Mutations in a minibinder against an RloB domain-containing protein

A histidine, set directly after a proline in a helix, marked the target surface examined here, with a second histidine further along and several charged loops nearby. The target was an RloB domain-containing protein from Bacteroidota, and the binder was a 64-residue miniprotein. Every structure and binding effect described here was predicted by computation, and none was measured.

Target sequence: MDLVQPFIKLICEGKATEPHYFVGYLHSRGFRLPNMVYQPKDHSPMGISREALAQYKEARKLKIPPNNILIAAIFDRDLHPGVSNAIEMLRESPIITAFSNICFEYWILLHFETTTRPFRNCDEIISFIRENHDPDYGKSRDHFTRLKDRIPTAIRNATQITENRWNHDDRPIWEINPYTDVFKLLEKLDAI

Starting binder: MTPEEEVDSMSKEELKELNKELRRYFGPGTGFDSDDAEDELDKDEEAFKSFLLTYYKYMLEELQ

Here is the predicted structure of the unmutated complex.
């Protein structure tokens, strides 16, 4: 198409699972610009948040209209100190947070089922996926190809839980186990 | 030659070089960090190939 592509940066805590997923998603949507998805040097929640804010300032220096800018800070709970501080820092900013409690694998689990059972740690979620849905999960590292046809289901599952549960939970999102709003980032990528 | 055949025929050094090229093309979120690549390749060469093949196919499609 003839449209100029927007300024997109997806700044991830992980260096493999999340980046691979999002590169696949962006590619499936026709994006071709390099350097859209990366782990910053400081990949703590605060480090990701500072990098996201710096990228927004860079986009504004380049005079990119705000409606053509999409910058996301992508991190999880996984016992990191500073998650609440990172979320608070970004609350009034144009940065999209895509957060998962306990970890990104809860978003992966929603590709297979609708569940709100709490998990103790990320290994428990990974084991649950392997035992109940995909015994080969994590073996080929090509998560996106195996998941891409399930994305509509994942979005429906997360939307249902959001409407029935998470929208009615008054706790901060870092206290809600399980929680994910990754699907909202995907919806914004589809809209831009 | 298909991208599958091409990657399958690569030596370990060629695979490490492909990893670097894919990271330059897509950005640092692609493939394996250079610090990790040797260890990951030694752990499971077939998994390494499979992972890179996905990015390699994306790059080839974009260059068309």
């Amino acid at each position: 198409m003839d449209l100029v592509q927007p300024f997109i940066k997806l700044i991830c805590e992980g260096k493999a699972t999340e980046p691979h997923y999002f590169v696949g998603y962006l590619h499936s949507r026709g994006f071709r610009l390099p350097n859209m998805v990366y782990q910053p040097k400081d990949h703590s929640p605060m480090g990701i948040s500072r990098e996201a804010l710096a990228q927004y300032k860079e986009a504004r220096k380049l005079k990119i209209p705000p409606n053509n800018i999409l910058i996301a800070a992508i991190f999880d709970r996984d016992l990191h100190p500073g998650v609440s501080n990172a979320i608070e820092m970004l609350r009034e900013s144009p940065i999209i947070t895509a957060f998962s409690n306990i970890c990104f694998e809860y978003w992966i689990l929603l590709h297979f089922e609708t569940t709100t059972r709490p998990f103790r740690n990320c290994d428990e979620i990974i084991s649950f996926i392997r035992e109940n849905h995909d015994p080969d999960y994590g073996k080929s590292r090509d998560h996106f190809t195996r998941l891409k046809d399930r994305i509509p289901t994942a979005i429906r599952n997360a939307t249902q839980i959001t409407e029935n549960r998470w929208n009615h939970d008054d706790r901060p999102i870092w206290e809600i186990n399980p929680y994910t709003d990754v699907f909202k980032l995907l919806e914004k990528l589809d809209a831009i | 030659m298909t991208p599958e055949e091409e990657v399958d025929s690569m030596s370990k050094e060629e695979l490490k070089e492909l990893n670097k090229e894919l990271r330059r093309y897509f950005g640092p979120g692609t493939g394996f960090d250079s610090d990790d690549a040797e260890d990951e390749l030694d752990k499971d060469e077939e998994a390494f190939k499979s992972f890179l093949l996905t990015y390699y196919k994306y790059m080839l499609e974009e260059l068309q």

Each mutant was built on and compared with the baseline, the best design up to that point. The starting binder, which could not be placed reliably on the target, served as the first baseline.

Y25->F/F32->M/Y58->K was predicted to weaken binding. The mutations removed a hydroxyl in binder helix 2, made a loop side chain more flexible and replaced a ring in helix 4 with a positive charge. Neither design had a dependable bound structure, so contacts could not explain the difference. The starting binder was retained.

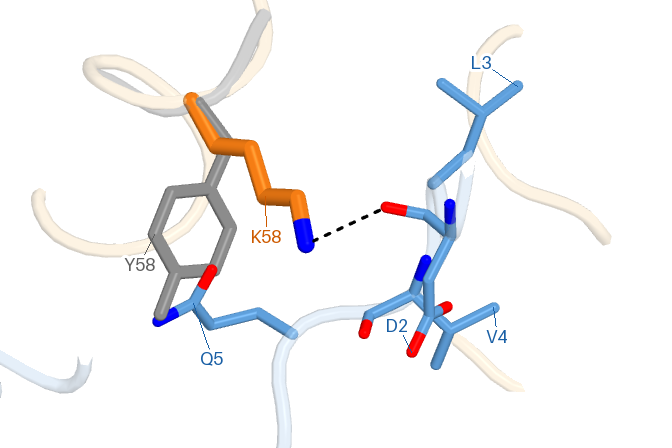
Y58->K near target D2, L3, V4 and Q5, with the old binder laid onto the new pose; old side chains are gray, new ones orange and target residues blue. These views use one predicted model apiece and draw its polar contacts as dashes; the text counts only contacts that most of the models share.

When F26->L/A47->G/S50->E was introduced, predicted binding improved greatly, and a well-defined complex emerged. L26, in helix 2, lay against target L33 and formed a backbone-to-backbone hydrogen bond with N35. In helix 4, G47 grazed target S140 and R141, while E50 made a salt bridge with R141. A nonpolar partner for the leucine and an acid for the arginine plausibly helped, although their contributions could not be separated. This mutant became the baseline.

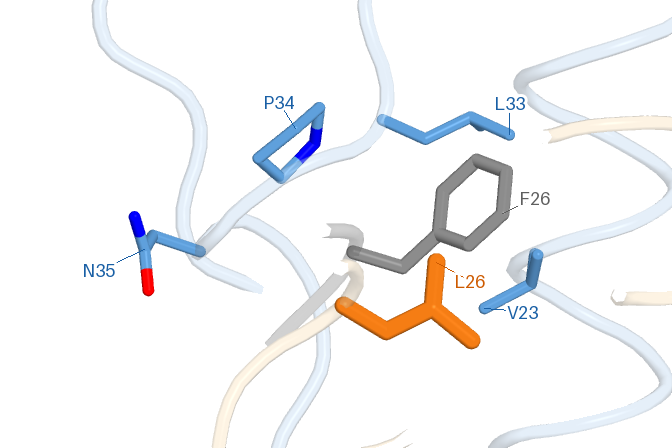
F26->L with target V23, L33, P34 and N35.

Y58->R/E61->K/E62->A was expected to weaken binding severely. In the baseline, these helix 4 residues had covered one end of the site: Y58 rested on target V23, G24, H27 and L33, E61 hydrogen-bonded to H27, and E62 contacted R32 and L33, bonding to the latter's backbone. The mutant had no reliable placement and was dropped. Losing the ring and adding positive charge near target R32 could both have contributed.

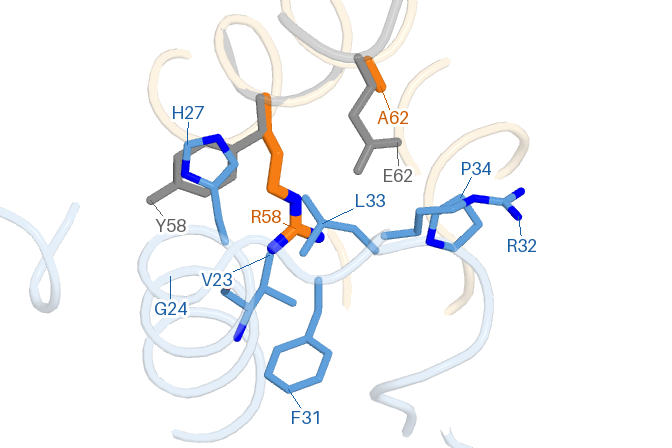
Y58->R/E62->A laid onto the earlier pose, with target V23, G24, H27, R32 and L33.

For L26->R/G47->Q/F51->I, the computed verdict was a much impaired binder, and it was not kept. Binder F51, in helix 4, had contacted target A16, H20 and S140, with its backbone hydrogen-bonded to H20. The mutations removed that ring, put a charge where L26 had met target L33, and added a side chain where G47 approached the target. Any of these might explain why the complex was no longer well defined.

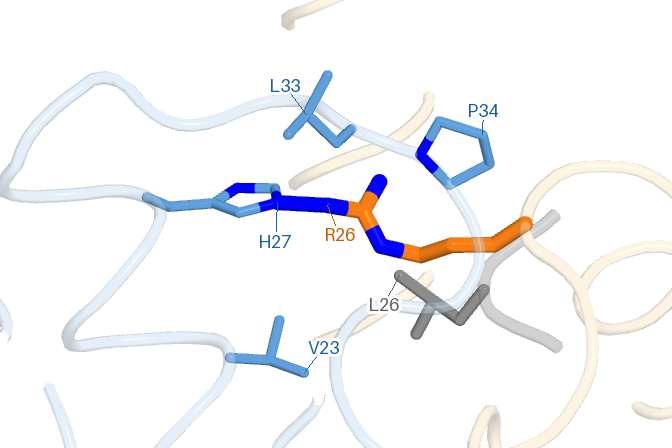
L26->R with target V23, H27, L33 and P34.

The modelled grip of the G47->H/F51->T/Y58->G mutant loosened sharply, and the baseline stood. No trustworthy binding arrangement remained. Threonine and glycine offered little of the surface that F51 and Y58 had spread along the target helix, which suggested that these rings mattered, though histidine might also have crowded target S140 and R141.

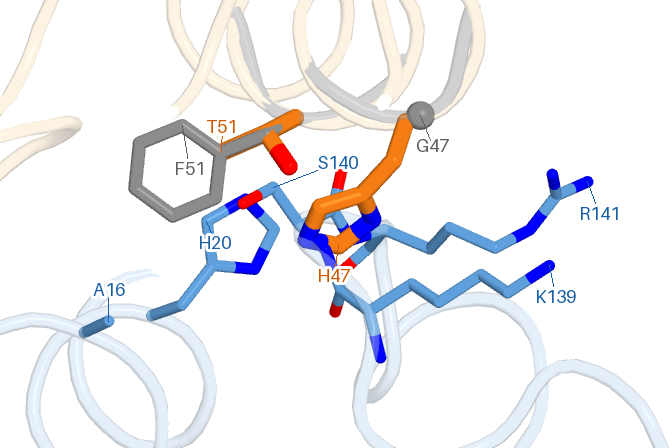
F51->T/G47->H laid onto the earlier pose, with target A16, H20, S140 and R141.

Y25->L/E40->N/E61->D was predicted to weaken binding greatly. Binder Y25 had rested against target P34, a common pairing of aromatic ring and proline. E40, in helix 3, had hydrogen-bonded to target S140, and E61 to H27. With the ring gone, one acid neutralized and the other shortened, the binder's position became uncertain. No single cause could be assigned, and the mutant was discarded.

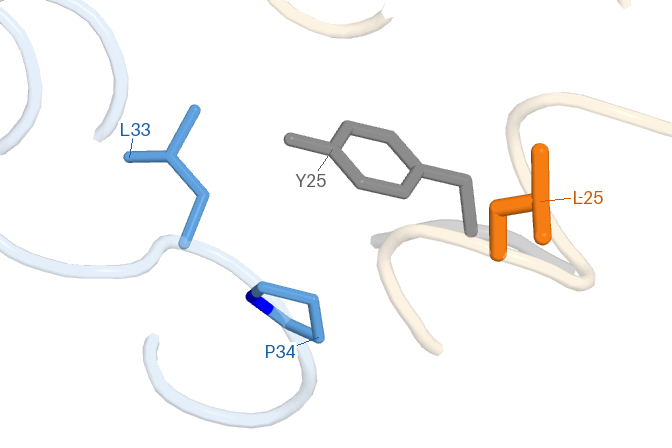
Y25->L laid onto the earlier pose, with target L33 and P34.

With T54->A/E62->D introduced into helix 4, computed binding improved greatly. T54 had contacted target H20 and D142 and hydrogen-bonded to the latter, whereas A54 only rested against D142. D62 kept the hydrogen bond to the target L33 backbone but gave up packing with R32 and L33. Elsewhere, binder E50 gained a salt bridge with target R146, and E61 settled against H27. The smaller side chains may have let the helix seat better. Both mutations entered the baseline.

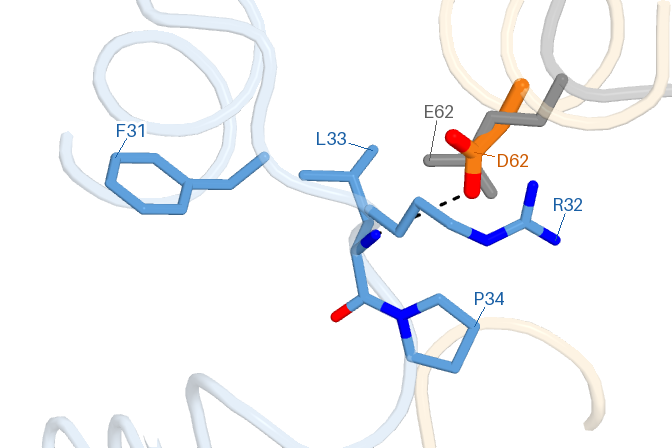
E62->D with target F31, R32, L33 and P34.

F32->L/E61->D was expected to improve binding, and both mutations were carried forward. Binder loop residue F32 had lain against target K15, A16 and S140, but L32 made no persistent contact. D61 preserved both the packing and the hydrogen bond with target H27, while binder Y55 lost a hydrogen bond to the H20 backbone. These contacts did not account for the gain. The result did show that D61, present in an earlier discarded mutant, was tolerated in this setting.

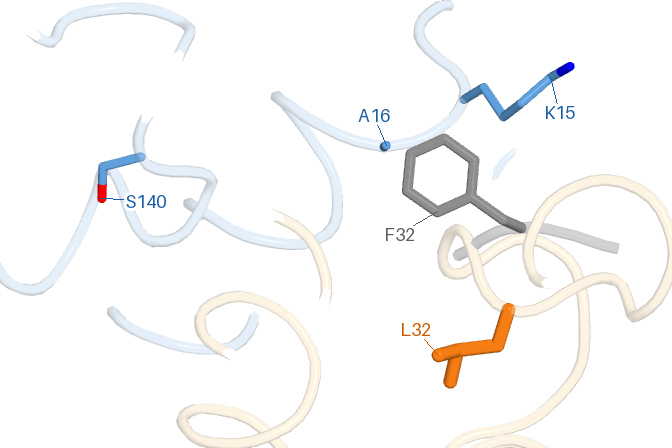
F32->L with target K15, A16 and S140.

The predicted verdict on T30->F/E40->D was a substantially impaired binder, with no dependable bound structure. Binder loop residue T30 had only brushed target K15, P19 and V37, and there may have been no room for a ring. E40 had by then been lying against target R141 in a salt bridge, which the shorter aspartate might not have reached. Neither mutation was kept.

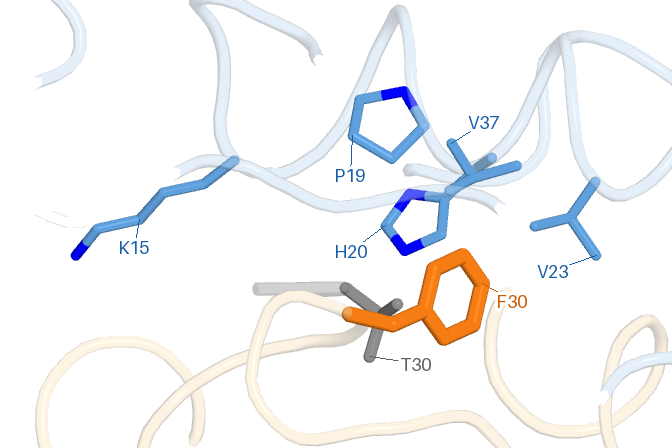
T30->F with target K15, P19, H20, V23 and V37.

The L26->A/A54->Q mutant had a much looser predicted grip and was set aside. A26 retained the backbone hydrogen bond with target N35, which required no particular side chain. Q54 contacted target H20 as well as D142, so an added contact did not guarantee a benefit. Crowding at position 54 or the loss of leucine's nonpolar bulk could have been responsible.

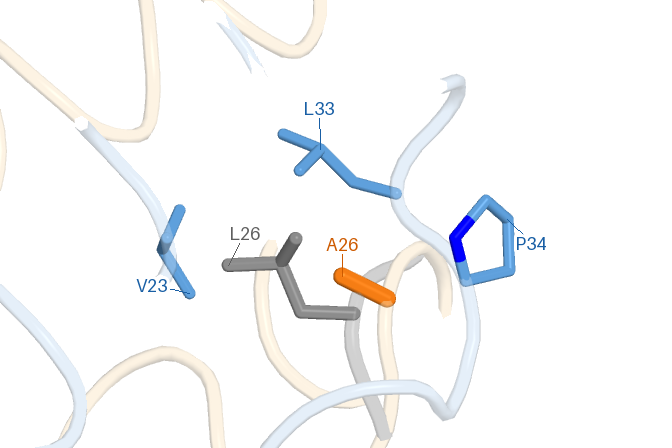
L26->A with target V23, L33 and P34.

Y58->N/D62->Y greatly weakened binding in the prediction, leaving the baseline unchanged. Binder Y58 had spanned target V23, G24, H27 and L33, and D62 had lain against R32. The mutant could not be positioned with confidence. A small polar asparagine probably suited this largely nonpolar patch poorly, and a tyrosine one helical turn away did not rescue the design.

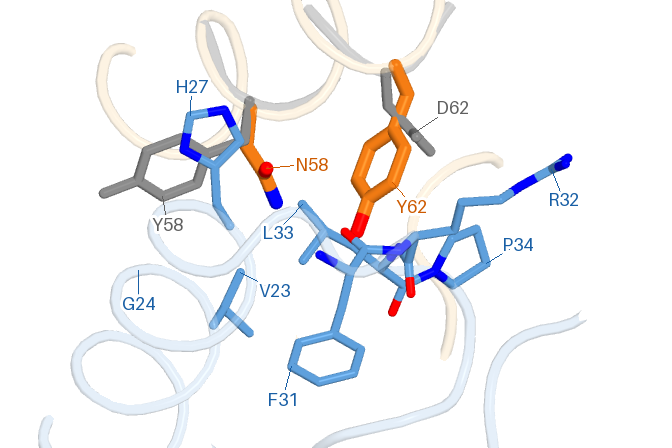
Y58->N/D62->Y laid onto the earlier pose, with target V23, G24, H27, R32 and L33.

When A54->T/D61->E restored two original residues, predicted binding weakened sharply. T54 regained its contact with target H20 and its hydrogen bond to D142, while E61 kept the bond to H27 but lost the packing. Binder D62 gained a salt bridge with target R32. However, binder Y25 parted from P34, Y58 parted from L33, and G29 lost a backbone hydrogen bond with Q39. The larger side chains may have shifted the binder, and they were not adopted.

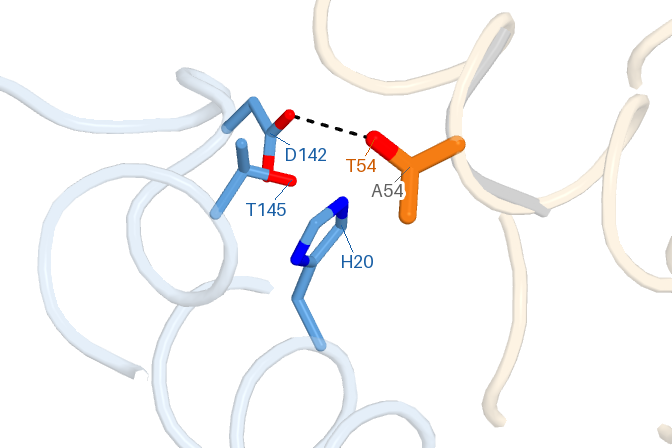
A54->T with target H20, D142 and T145.

E50->D/A54->T was expected to weaken binding substantially. Binder E50 had hydrogen-bonded to target S140, whereas D50 sat near the like charge of D142, a probable repulsion. T54 again contacted H20 and bonded to D142. Binder G29 switched its backbone partner from target Q39 to V37, Y55 regained its bond to the H20 backbone, and D61 lost its packing with H27. This rearrangement again suggested limited room at position 54, and the baseline was retained.

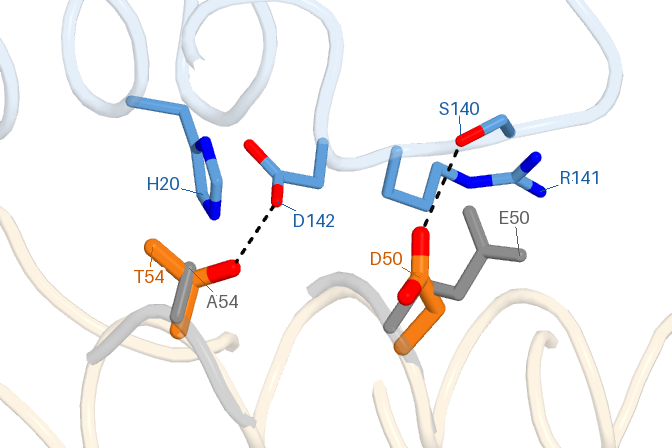
E50->D/A54->T with target H20, S140, R141 and D142.

For E40->K/F51->Y, the modelled verdict was a far poorer binder, whose placement was unreliable. Lysine put a positive charge where binder E40 had paired with target R141. Tyrosine added a hydroxyl where F51 had fitted among target A16, H20 and R141. Charge repulsion was a plausible cause, but the effect of the hydroxyl remained unresolved. The mutant was rejected.

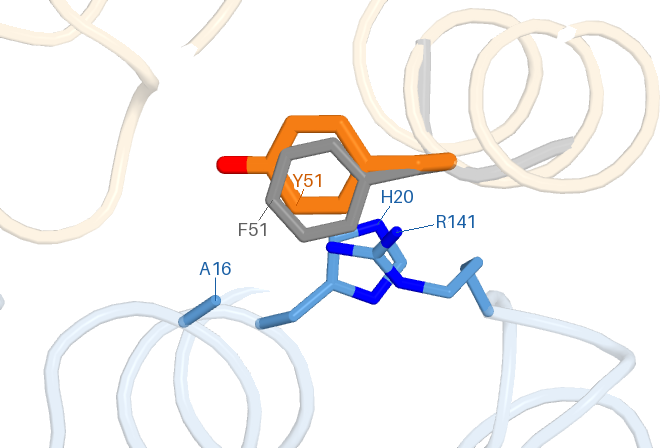
F51->Y laid onto the earlier pose, with target A16, H20 and R141.

The computed grip of the D44->M/Y55->F mutant loosened greatly, and it too was dropped. Binder loop residue D44 had made glancing contact with target K139 and R141, and Y55, in helix 4, had rested on H20 and V23. No well-defined complex remained. Removing an acid near two basic residues may have mattered, as may losing a hydroxyl, although Y55 made no hydrogen bond to the target in this baseline.

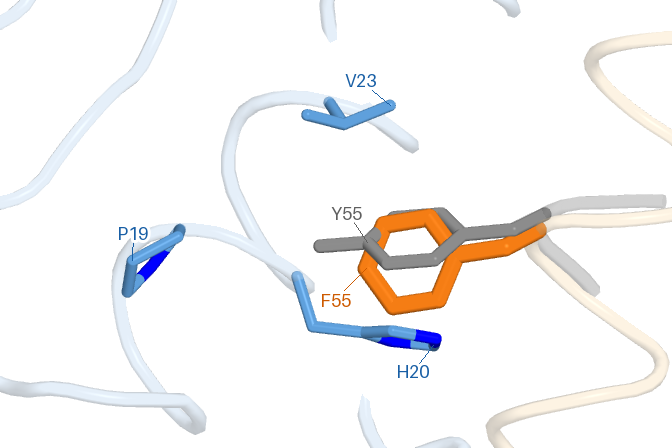
Y55->F laid onto the earlier pose, with target P19, H20 and V23.

The best design overall carried F26->L/F32->L/A47->G/S50->E/T54->A/E61->D/E62->D. It had a confidently modelled interface and was predicted to bind far better than the starting binder.

Final binder: MTPEEEVDSMSKEELKELNKELRRYLGPGTGLDSDDAEDELDKDEEGFKEFLLAYYKYMLDDLQ

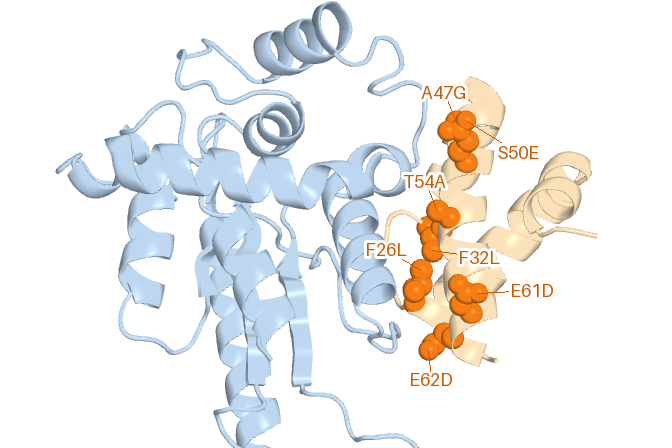
The final complex, with the target pale blue, the binder pale orange and side chains differing from the start as orange spheres.

Because mutations were always made in groups, preferences at individual positions remained inferences. The predictions favored an aromatic face on binder helix 4, with F51 against target A16, H20 and R141, Y55 against H20 and V23, and Y58 across V23, G24, H27 and L33. Small residues were favored alongside, namely G47 and, facing target D142, A54. Binder Y25 supplied a ring for target P34, while the backbones of L26, G29 and G31 bonded to target N35, Q39 and K15, respectively.

Around this core, the predictions favored acids: binder D36 for target K15, the longer glutamates E40 and E50 for R141 and S140, and the shorter aspartates D61 and D62 for H27 and R32. They disfavored mutants that replaced the interface aromatics, placed positive charge near the target's arginines, removed the acid at 44, or added bulk at binder positions 30, 47 or 54, even where a larger residue at 54 made an extra hydrogen bond.